A nanobody against YgiN, mutant by mutant

The starting design is a 118-residue nanobody that sits against a helix of its target, the quinol monooxygenase YgiN from Rhizorhabdus. Nothing here has been measured: every structure and every effect on binding is a computed prediction.

The target sequence: MMGVIARVRIHRDRQADWERIFAERRERVLATEKGTLAYDLLRSQDDPLVYMAVERFTDRDAYLAHRAGSVGHEEMLSCIDGDPDITYLDPVPNCW

The starting nanobody: EVQLQESGGGLVQAGGSLRLSCAASGSISNILMMGWYRQAPGKQREVVAVIAGDSSIYYVDSVKGRFTISRDNAKNTVYLQMNSLKPEDTAVYYCNVEKRSRLGKKEWGKGTLVTVSS

Co-folded model of the target and the binder:
Amino acid sequence: MMGVIARVRIHRDRQADWERIFAERRERVLATEKGTLAYDLLRSQDDPLVYMAVERFTDRDAYLAHRAGSVGHEEMLSCIDGDPDITYLDPVPNCW
Amino acid sequence: EVQLQESGGGLVQAGGSLRLSCAASGSISNILMMGWYRQAPGKQREVVAVIAGDSSIYYVDSVKGRFTISRDNAKNTVYLQMNSLKPEDTAVYYCNVEKRSRLGKKEWGKGTLVTVSS
Repeated sequence: MMGVIARVRIHRDRQADWERIFAERRERVLATEKGTLAYDLLRSQDDPLVYMAVERFTDRDAYLAHRAGSVGHEEMLSCIDGDPDITYLDPVPNCW
Repeated sequence: EVQLQESGGGLVQAGGSLRLSCAASGSISNILMMGWYRQAPGKQREVVAVIAGDSSIYYVDSVKGRFTISRDNAKNTVYLQMNSLKPEDTAVYYCNVEKRSRLGKKEWGKGTLVTVSS
């Protein structure tokens, strides 16, 4: 199992677009990527323009497949202000 | 900016082989992955094979066992050996790179046409 947390900031007035695009992507990802166990979007309580995507994959190969399948996402990227902050995570034994 | 130069496409009979090459130049530090995508007429571009910086490899199921991706790090070149070609492999094949500092932003070559006749 492999985890990823992606912290993104969204341009002002683009939150609705971002949330819709992520929801559409989440539906497709969970329907088609057998190795993607969780693909969730959460909004910061402290800053409404900050979101965290919380993702879990069966293994590194599943993550690589997910990244490789990220094609045609220009509209999604247009919502993001700056570069995402990506944290890669290993499982702690007996805690997942 | 990364510049990608593809070669090796062409016409081949079913069951045949082709080898594609893609040389990367320009701002090539911090590459997360390089690989090959393809787009058949009327279809969305899809992944074929990618190789990550740690040499982890992914293939789409339809090409496993038939295609082999490899990389020459000294030349920043990736190769796609395509064996046992089928008519459904007919597509424009695009080289792609994604850098670690620009997650989600993929840079593309111009593409090379592969035609597999029945």

Numbering runs sequentially along each chain, not by an antibody scheme. The binder's Met33 (CDR1), Tyr37 and Val47 (framework), and Val50, Ala52 and Tyr58 (CDR2) gather around target Leu64 and Ala68. Binder Asp54 and Glu98 form salt bridges with target Arg60 and Arg67, respectively, while CDR3 reaches a strand at target Ile86. Each mutant is compared with the baseline, the best design so far.

Does Leu32Phe + Met33Ile + Lys99Arg help or hurt? Of the three original residues, only Met33 has steady contacts, with target Leu64, Arg67 and Ala68. The prediction is neither, so the baseline stays. Phe32 reaches target Tyr63, but Ile33 misses target Ala68 and binder Trp108 leaves target Val71. The gains and losses may cancel.

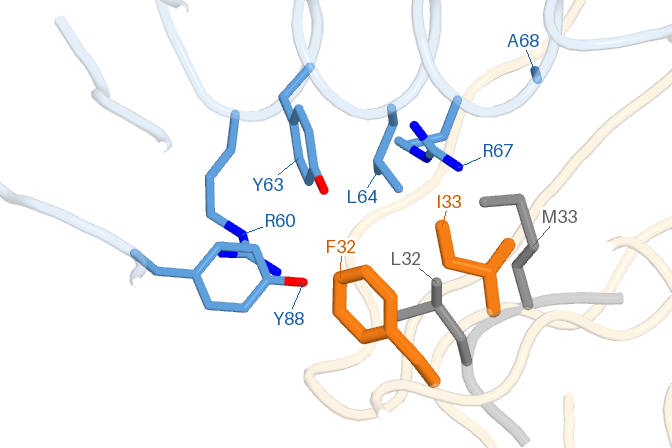
Met33Ile and Leu32Phe, with old side chains gray and new ones orange, near target Tyr63, Leu64, Arg67 and Ala68 in blue. Only one of the repeated predictions is pictured each time, with dashes for its possible hydrogen bonds; the description keeps to bonds found in a majority of the models.

Is Met33Asn + Ser101Pro + Lys106His an improvement or a regression? Met33 lies on the target helix, Ser101 has no regular partner, and Lys106 in CDR3 hydrogen-bonds to the backbone of target Arg67 and touches target Val71. It is a predicted regression. No reliable pose emerges, so contacts cannot explain it, though disturbing two interface residues together is a plausible cause.

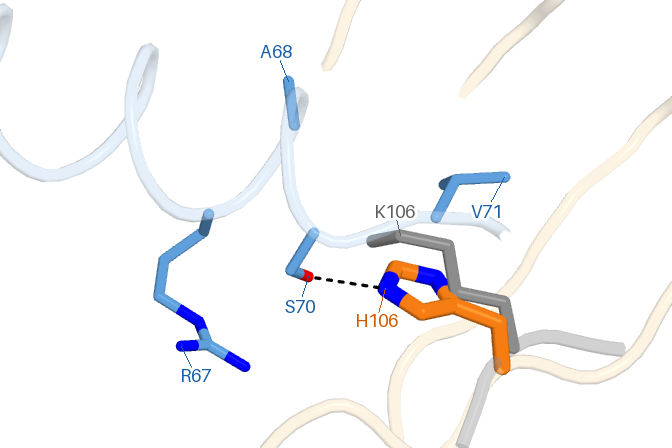
Lys106His near target Arg67, Ala68, Ser70 and Val71.

Does Ser56Gln + Gly104Thr bind more poorly than the baseline, or not? Ser56 in CDR2 only grazes target Arg60 and Leu64, as Gly104 in CDR3 does target Arg67 and Leu77. Predicted binding is poorer. The mutant cannot be placed with confidence, which leaves the reason open.

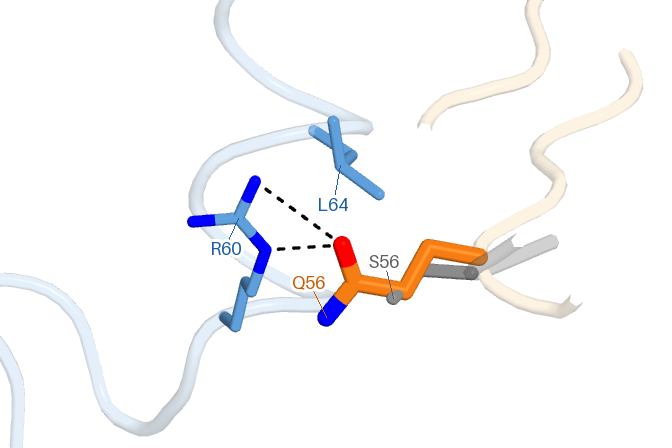
Ser56Gln beside target Arg60 and Leu64.

What is the verdict on Leu32Asp + Arg100Lys + Lys105Tyr? Leu32 and Lys105 make no lasting contact, and Arg100 just brushes target Tyr88. Favorable: predicted binding is stronger, and all three substitutions enter the baseline. Asp32 forms a salt bridge with target Arg67, while Tyr105 rests on target Leu77 and hydrogen-bonds to its backbone. Lys100 has no steady partner. The added charge pair and packing probably contribute, though their effects cannot be separated.

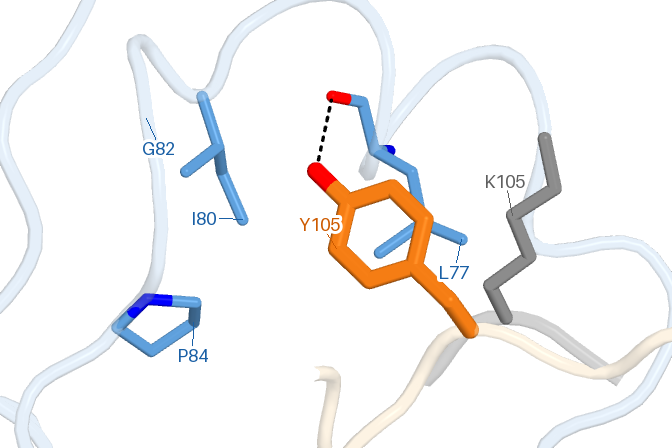
Lys105Tyr with target Leu77, Ile80, Gly82 and Pro84.

Does Tyr58Ala + Ser101Ile + Tyr105Thr help or hurt? Tyr58 covers target Leu64 and Ala65, Ser101 skims target Asp83, and Tyr105 holds target Leu77. It hurts predicted binding badly. There is no dependable pose to inspect, but removing aromatic rings from two separate patches likely costs considerable packing.

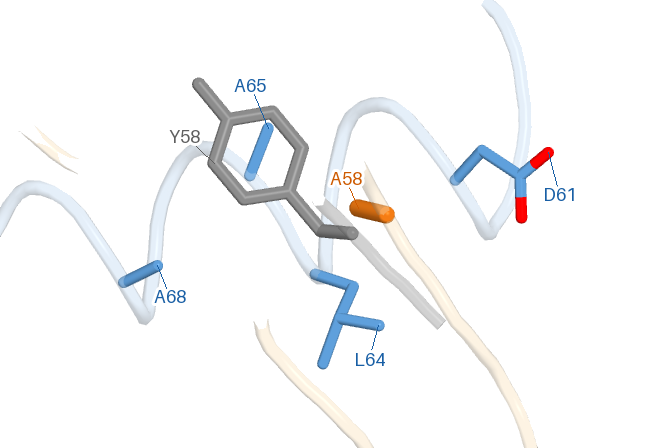
Tyr58Ala with target Asp61, Leu64, Ala65 and Ala68.

Is Leu103Pro, at a CDR3 residue that leans on target Ile86, an improvement or a regression? It is a predicted improvement and becomes the baseline. Pro103 touches both target Ile86 and Arg67, and binder Lys100 now lies against target Tyr88 and makes a backbone hydrogen bond to it. Binder Val50 loses target Leu64, and binder Tyr105 loses its hydrogen bond. Proline restricts the backbone, so it may hold CDR3 in a shape that suits the target strand.

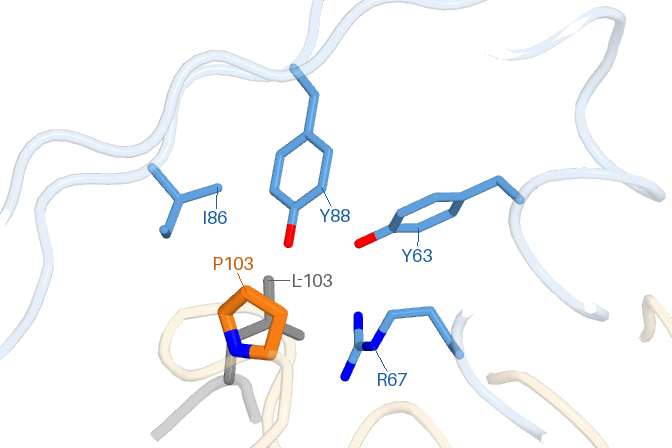
Leu103Pro among target Tyr63, Arg67, Ile86 and Tyr88.

Would Met33Leu + Ser56Ile bind more poorly than this baseline, or not? Met33 touches target Leu64 and Arg67, while Ser56 sits at the fringe of target Arg60 and Leu64. Predicted binding is comparable, and neither substitution is kept. Leu33 preserves the methionine's contacts, and Ile56 finds no steady partner. Binder Ile57 takes over target Leu64 and Ala65 from binder Tyr58. The binder also gains a backbone hydrogen bond from Lys99 to target Arg67 but loses its Asp54 salt bridge, apparently an even trade.

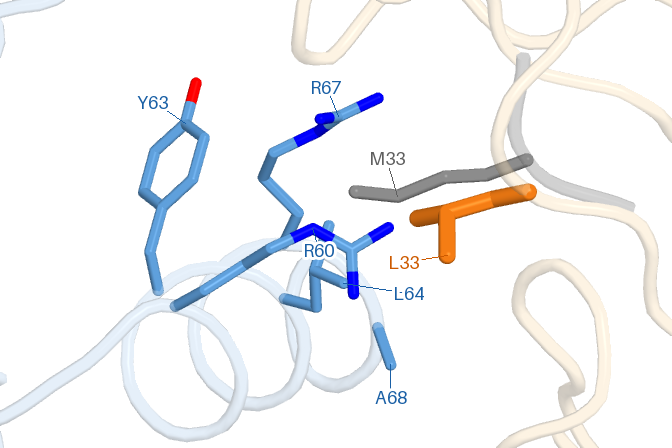
Met33Leu with target Tyr63, Leu64, Arg67 and Ala68.

What is the verdict on Asp32Gln + Pro103Tyr + Tyr105Val? In this baseline Asp32 only brushes target Arg60, Pro103 meets target Arg67 and Ile86, and Tyr105 spans target Leu77 and Pro84. Unfavorable: computed binding is weaker. Tyr103 adds a hydrogen bond to target Tyr63 and contact with target Pro84, but Val105 keeps only target Leu77, and Gln32 hardly reaches target Arg67. Binder Lys100 loses target Tyr88 and binder Met33 loses target Leu64, suggesting that the new contacts come at the expense of the wider fit.

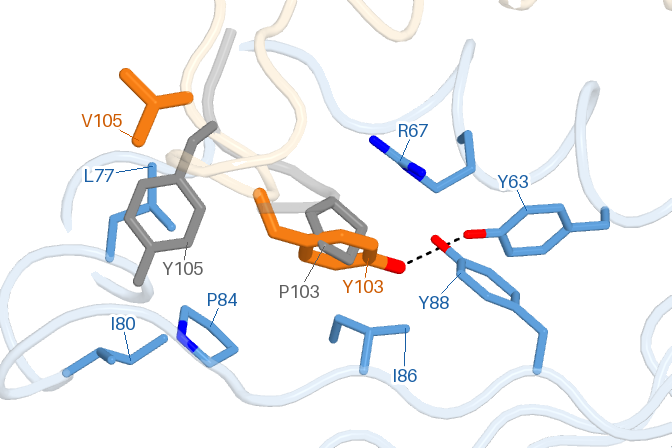
Pro103Tyr and Tyr105Val with target Tyr63, Arg67, Leu77, Pro84 and Ile86.

Does Gly53Ser + Ser56Ile + Lys99Arg help or hurt? Gly53 has no steady contact, Ser56 grazes target Arg60 and Leu64, and Lys99 grazes target Arg67. It helps predicted binding, and all three are carried forward. Ile56 settles against target Arg60, Asp61 and Leu64, while Ser53 and Arg99 make no lasting contact. Binder Met33 gains target Tyr63, and binder Val50 regains target Leu64. Fuller coverage of the helix is a likely reason, but Ile56 brought no gain alongside Leu33, so its value seems to depend on its company.

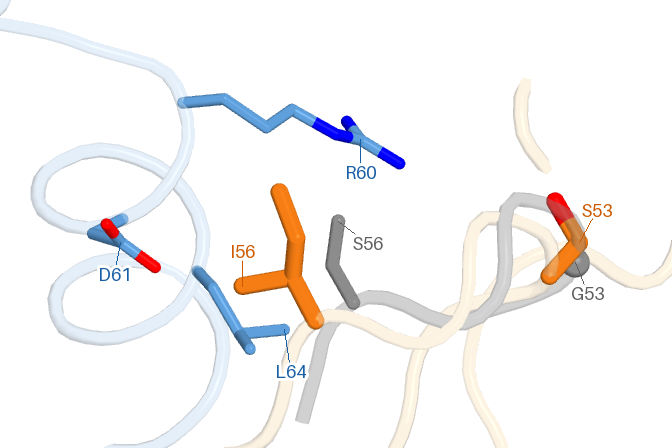
Ser56Ile and Gly53Ser near target Arg60, Asp61 and Leu64.

Is Ile56Leu + Arg102Gly + Tyr105Phe a step forward or back? Ile56 sits on target Arg60, Asp61 and Leu64, Arg102 forms a salt bridge with target Asp83, and Tyr105 covers target Leu77 and Pro84. The prediction is a large step back, with no trustworthy pose. Two substitutions are conservative, so suspicion falls on Gly102, which removes a charge and may loosen the loop, but it is not tested alone.

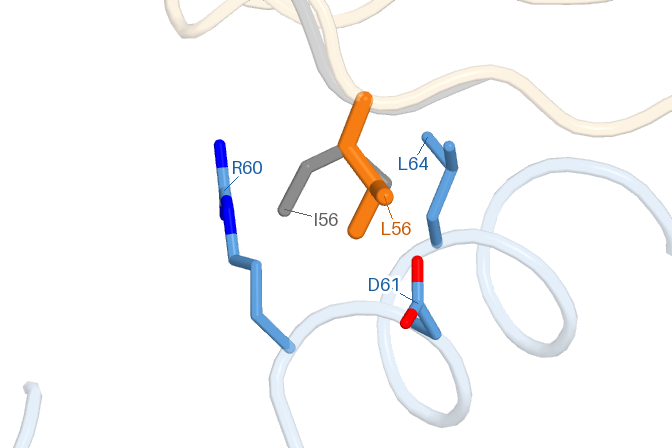
Ile56Leu, with the mutant laid onto the earlier design's pose, beside target Arg60, Asp61 and Leu64.

Should we expect Gly104Trp + Tyr105Leu to bind more poorly, or not? Gly104 scarcely reaches target Arg67 and Leu77, and Tyr105 rests on target Leu77 and Pro84. Modelled binding is on par, so the baseline stands. Trp104 contacts a broad hydrophobic patch of target Ala6, Val8, Met76, Leu77, Ile80, Pro84 and Ile86, and Leu105 keeps target Leu77. Losses elsewhere may offset this, including binder Asp32's salt bridge, by now with target Arg60, and binder Lys100's hydrogen bond to target Tyr88.

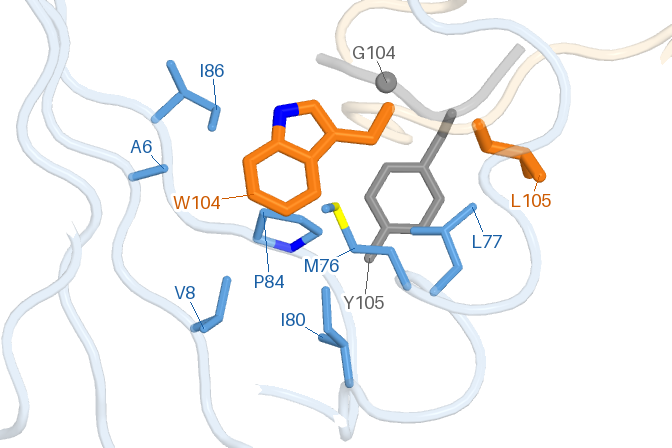
Gly104Trp and Tyr105Leu with target Ala6, Val8, Met76, Leu77, Ile80, Pro84 and Ile86.

What is the verdict on Asp32Asn + Asp54Ala + Gly104His? Both aspartates pair with target Arg60, and Gly104 lies at the edge of target Arg67 and Leu77. Strongly unfavorable: predicted binding is far weaker. Asn32 touches target Leu64, His104 touches target Leu77 and Pro84, and Ala54 has no steady partner. The pose shifts, and binder Tyr37 loses its hold on target Ala68 and Val71. The two acids may have helped keep the nanobody aligned on the helix.

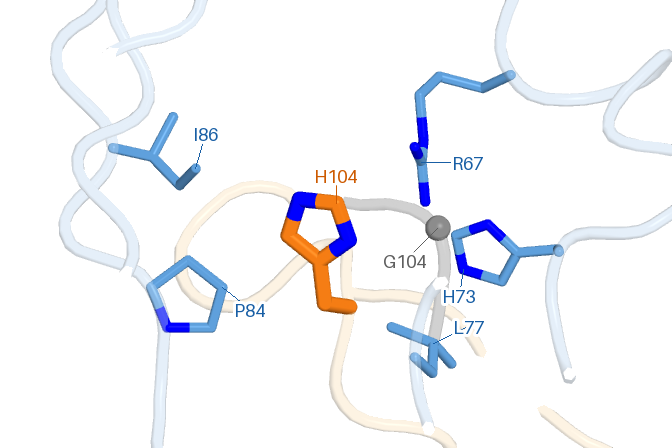
Gly104His among target Arg67, His73, Leu77, Pro84 and Ile86.

Does Met33Leu + Ile56His help or hurt? Met33 contacts target Tyr63, Leu64 and Arg67, and Ile56 contacts target Arg60, Asp61 and Leu64. It helps predicted binding and becomes the baseline. Leu33 keeps target Leu64 and Arg67, and His56 keeps only target Arg60. Binder Asp32 switches its salt bridge to target Arg67, which also gains a backbone hydrogen bond from binder Arg99 while losing touch with binder Pro103. The new side chains touch less, so the benefit may lie in these rearranged polar contacts.

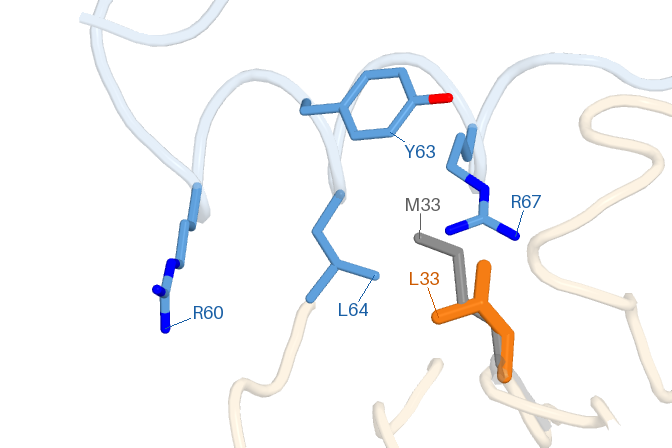
Met33Leu beside target Arg60, Tyr63, Leu64 and Arg67.

Is Lys100Thr an improvement or a regression? Lys100 lies along target Tyr88 and makes a backbone hydrogen bond to it. It is a predicted regression. Thr100 keeps neither contact, binder Arg99 loses its bond to target Arg67, and binder Val50 leaves target Leu64. A short, branched side chain probably cannot reach along the ring as lysine does, and it may also alter the loop's backbone.

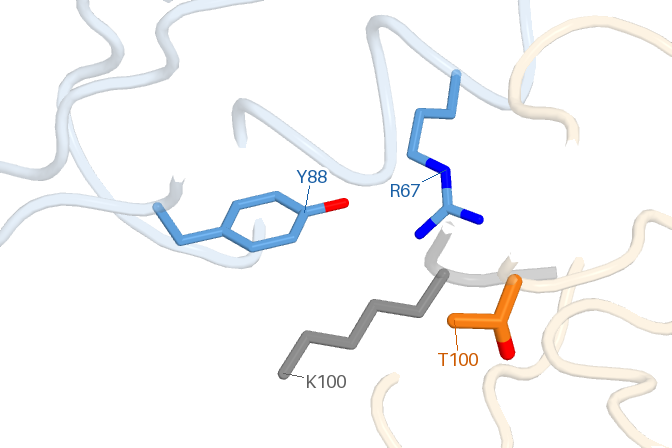
Lys100Thr with target Arg67 and Tyr88.

Does Arg99Tyr + Arg102Trp + Lys106Glu bind more poorly than the baseline, or not? Arg99 and Lys106 both hydrogen-bond with target Arg67, and Arg102 pairs with target Asp83. Predicted binding is much poorer. Trp102 nestles among target residues including Val8, Trp18, Phe22 and Ile86 and hydrogen-bonds to target Glu55, while Glu106 bonds to the backbone of target Gly72 and His73. But Tyr99 only skims target Arg67, the charge pair is gone, and binder Lys100 and Pro103 leave target Tyr88 and Ile86. CDR3 seems to trade its established grip for a less useful one.

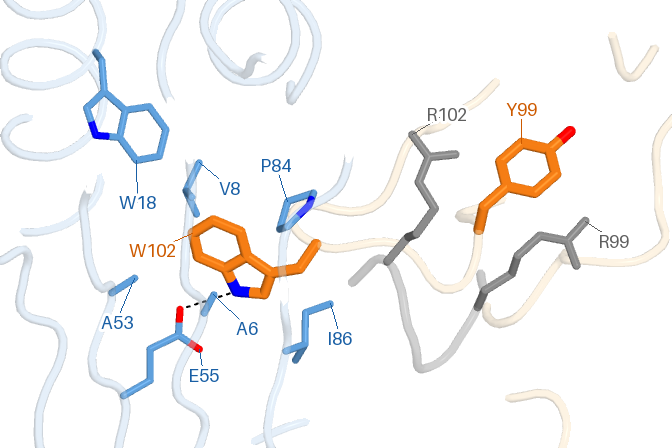
Arg102Trp and Arg99Tyr with target Ala6, Val8, Trp18, Glu55 and Ile86.

What is the verdict on Leu33Glu + Tyr105Met + Lys106Tyr? Leu33 rests on target Leu64 and Arg67, Tyr105 on target Leu77 and Pro84, and Lys106 bonds to the backbone of target Arg67. Very unfavorable: computed binding is far weaker. No convincing pose is found, but placing a charge against hydrophobic target Leu64 while changing two CDR3 contacts could be responsible.

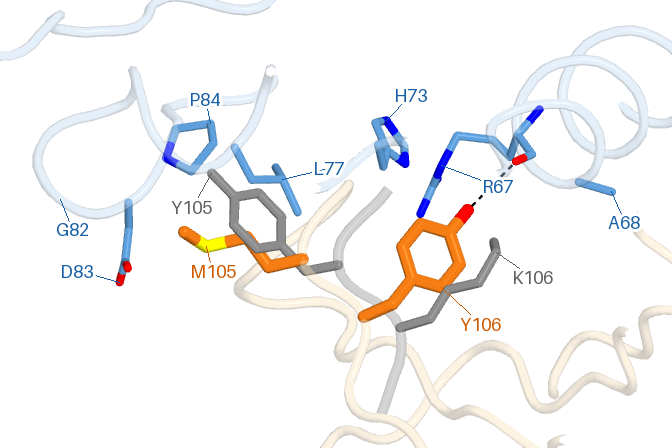
Lys106Tyr and Tyr105Met near target Arg67, His73, Leu77 and Pro84.

Does Asp32Phe + Leu33Met + Lys100Arg help or hurt? Asp32 pairs with target Arg67, Leu33 touches target Leu64 and Arg67, and Lys100 holds target Tyr88. It hurts predicted binding. Phe32 spreads over target Tyr63, Leu64 and Arg67, Met33 adds target Ala68, and Arg100 preserves both contacts with target Tyr88. One reading is that the extra packing does not repay the lost salt bridge.

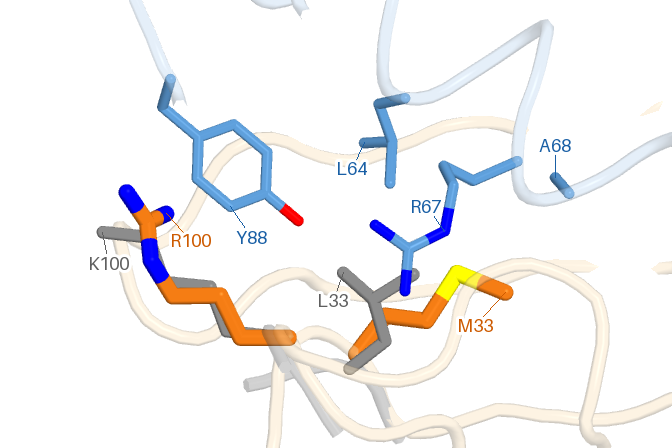
Leu33Met and Lys100Arg with target Leu64, Arg67, Ala68 and Tyr88.

The best design overall is therefore the baseline set by Met33Leu + Ile56His. Relative to the start it carries Leu32Asp + Met33Leu + Gly53Ser + Ser56His + Lys99Arg + Arg100Lys + Leu103Pro + Lys105Tyr. It is predicted to bind far better, and its interface is modelled with confidence.

Its sequence: EVQLQESGGGLVQAGGSLRLSCAASGSISNIDLMGWYRQAPGKQREVVAVIASDSHIYYVDSVKGRFTISRDNAKNTVYLQMNSLKPEDTAVYYCNVERKSRPGYKEWGKGTLVTVSS

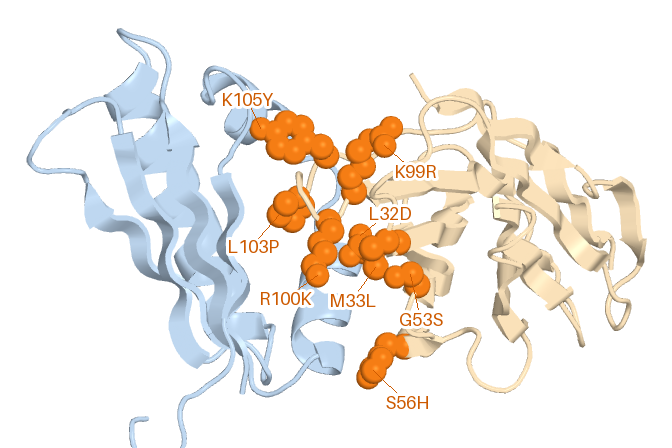
The final complex, with the target pale blue, the binder pale orange and side chains that differ from the start as orange spheres.

On the target helix, the predictions favor a hydrophobic center flanked by acids. Binder Leu33, Val47, Val50 and Tyr58 cover the patch around target Leu64 and Ala68, and binder Tyr37 hydrogen-bonds to the latter's backbone. Binder Asp32 and Glu98 pair with target Arg67, while binder Asp54 pairs with target Arg60, with His56 of the binder alongside.

In CDR3 they favor proline at 103 against target Ile86 and a long side chain such as lysine at 100 against target Tyr88, the two preferences supported by single substitutions. Less directly, they favor arginine at 102 for target Asp83, tyrosine at 105 over target Leu77 and Pro84, and lysine at 106 for the backbone of target Arg67.

They argue against removing the binder's salt bridges, putting a polar residue at 33, shrinking Tyr58 or replacing Lys106, although each of those warnings comes from combined substitutions. Nor do they reward bulk for its own sake: large aromatic side chains find plenty to touch on this target, but bring no predicted gain when existing salt bridges and hydrogen bonds are lost along the way.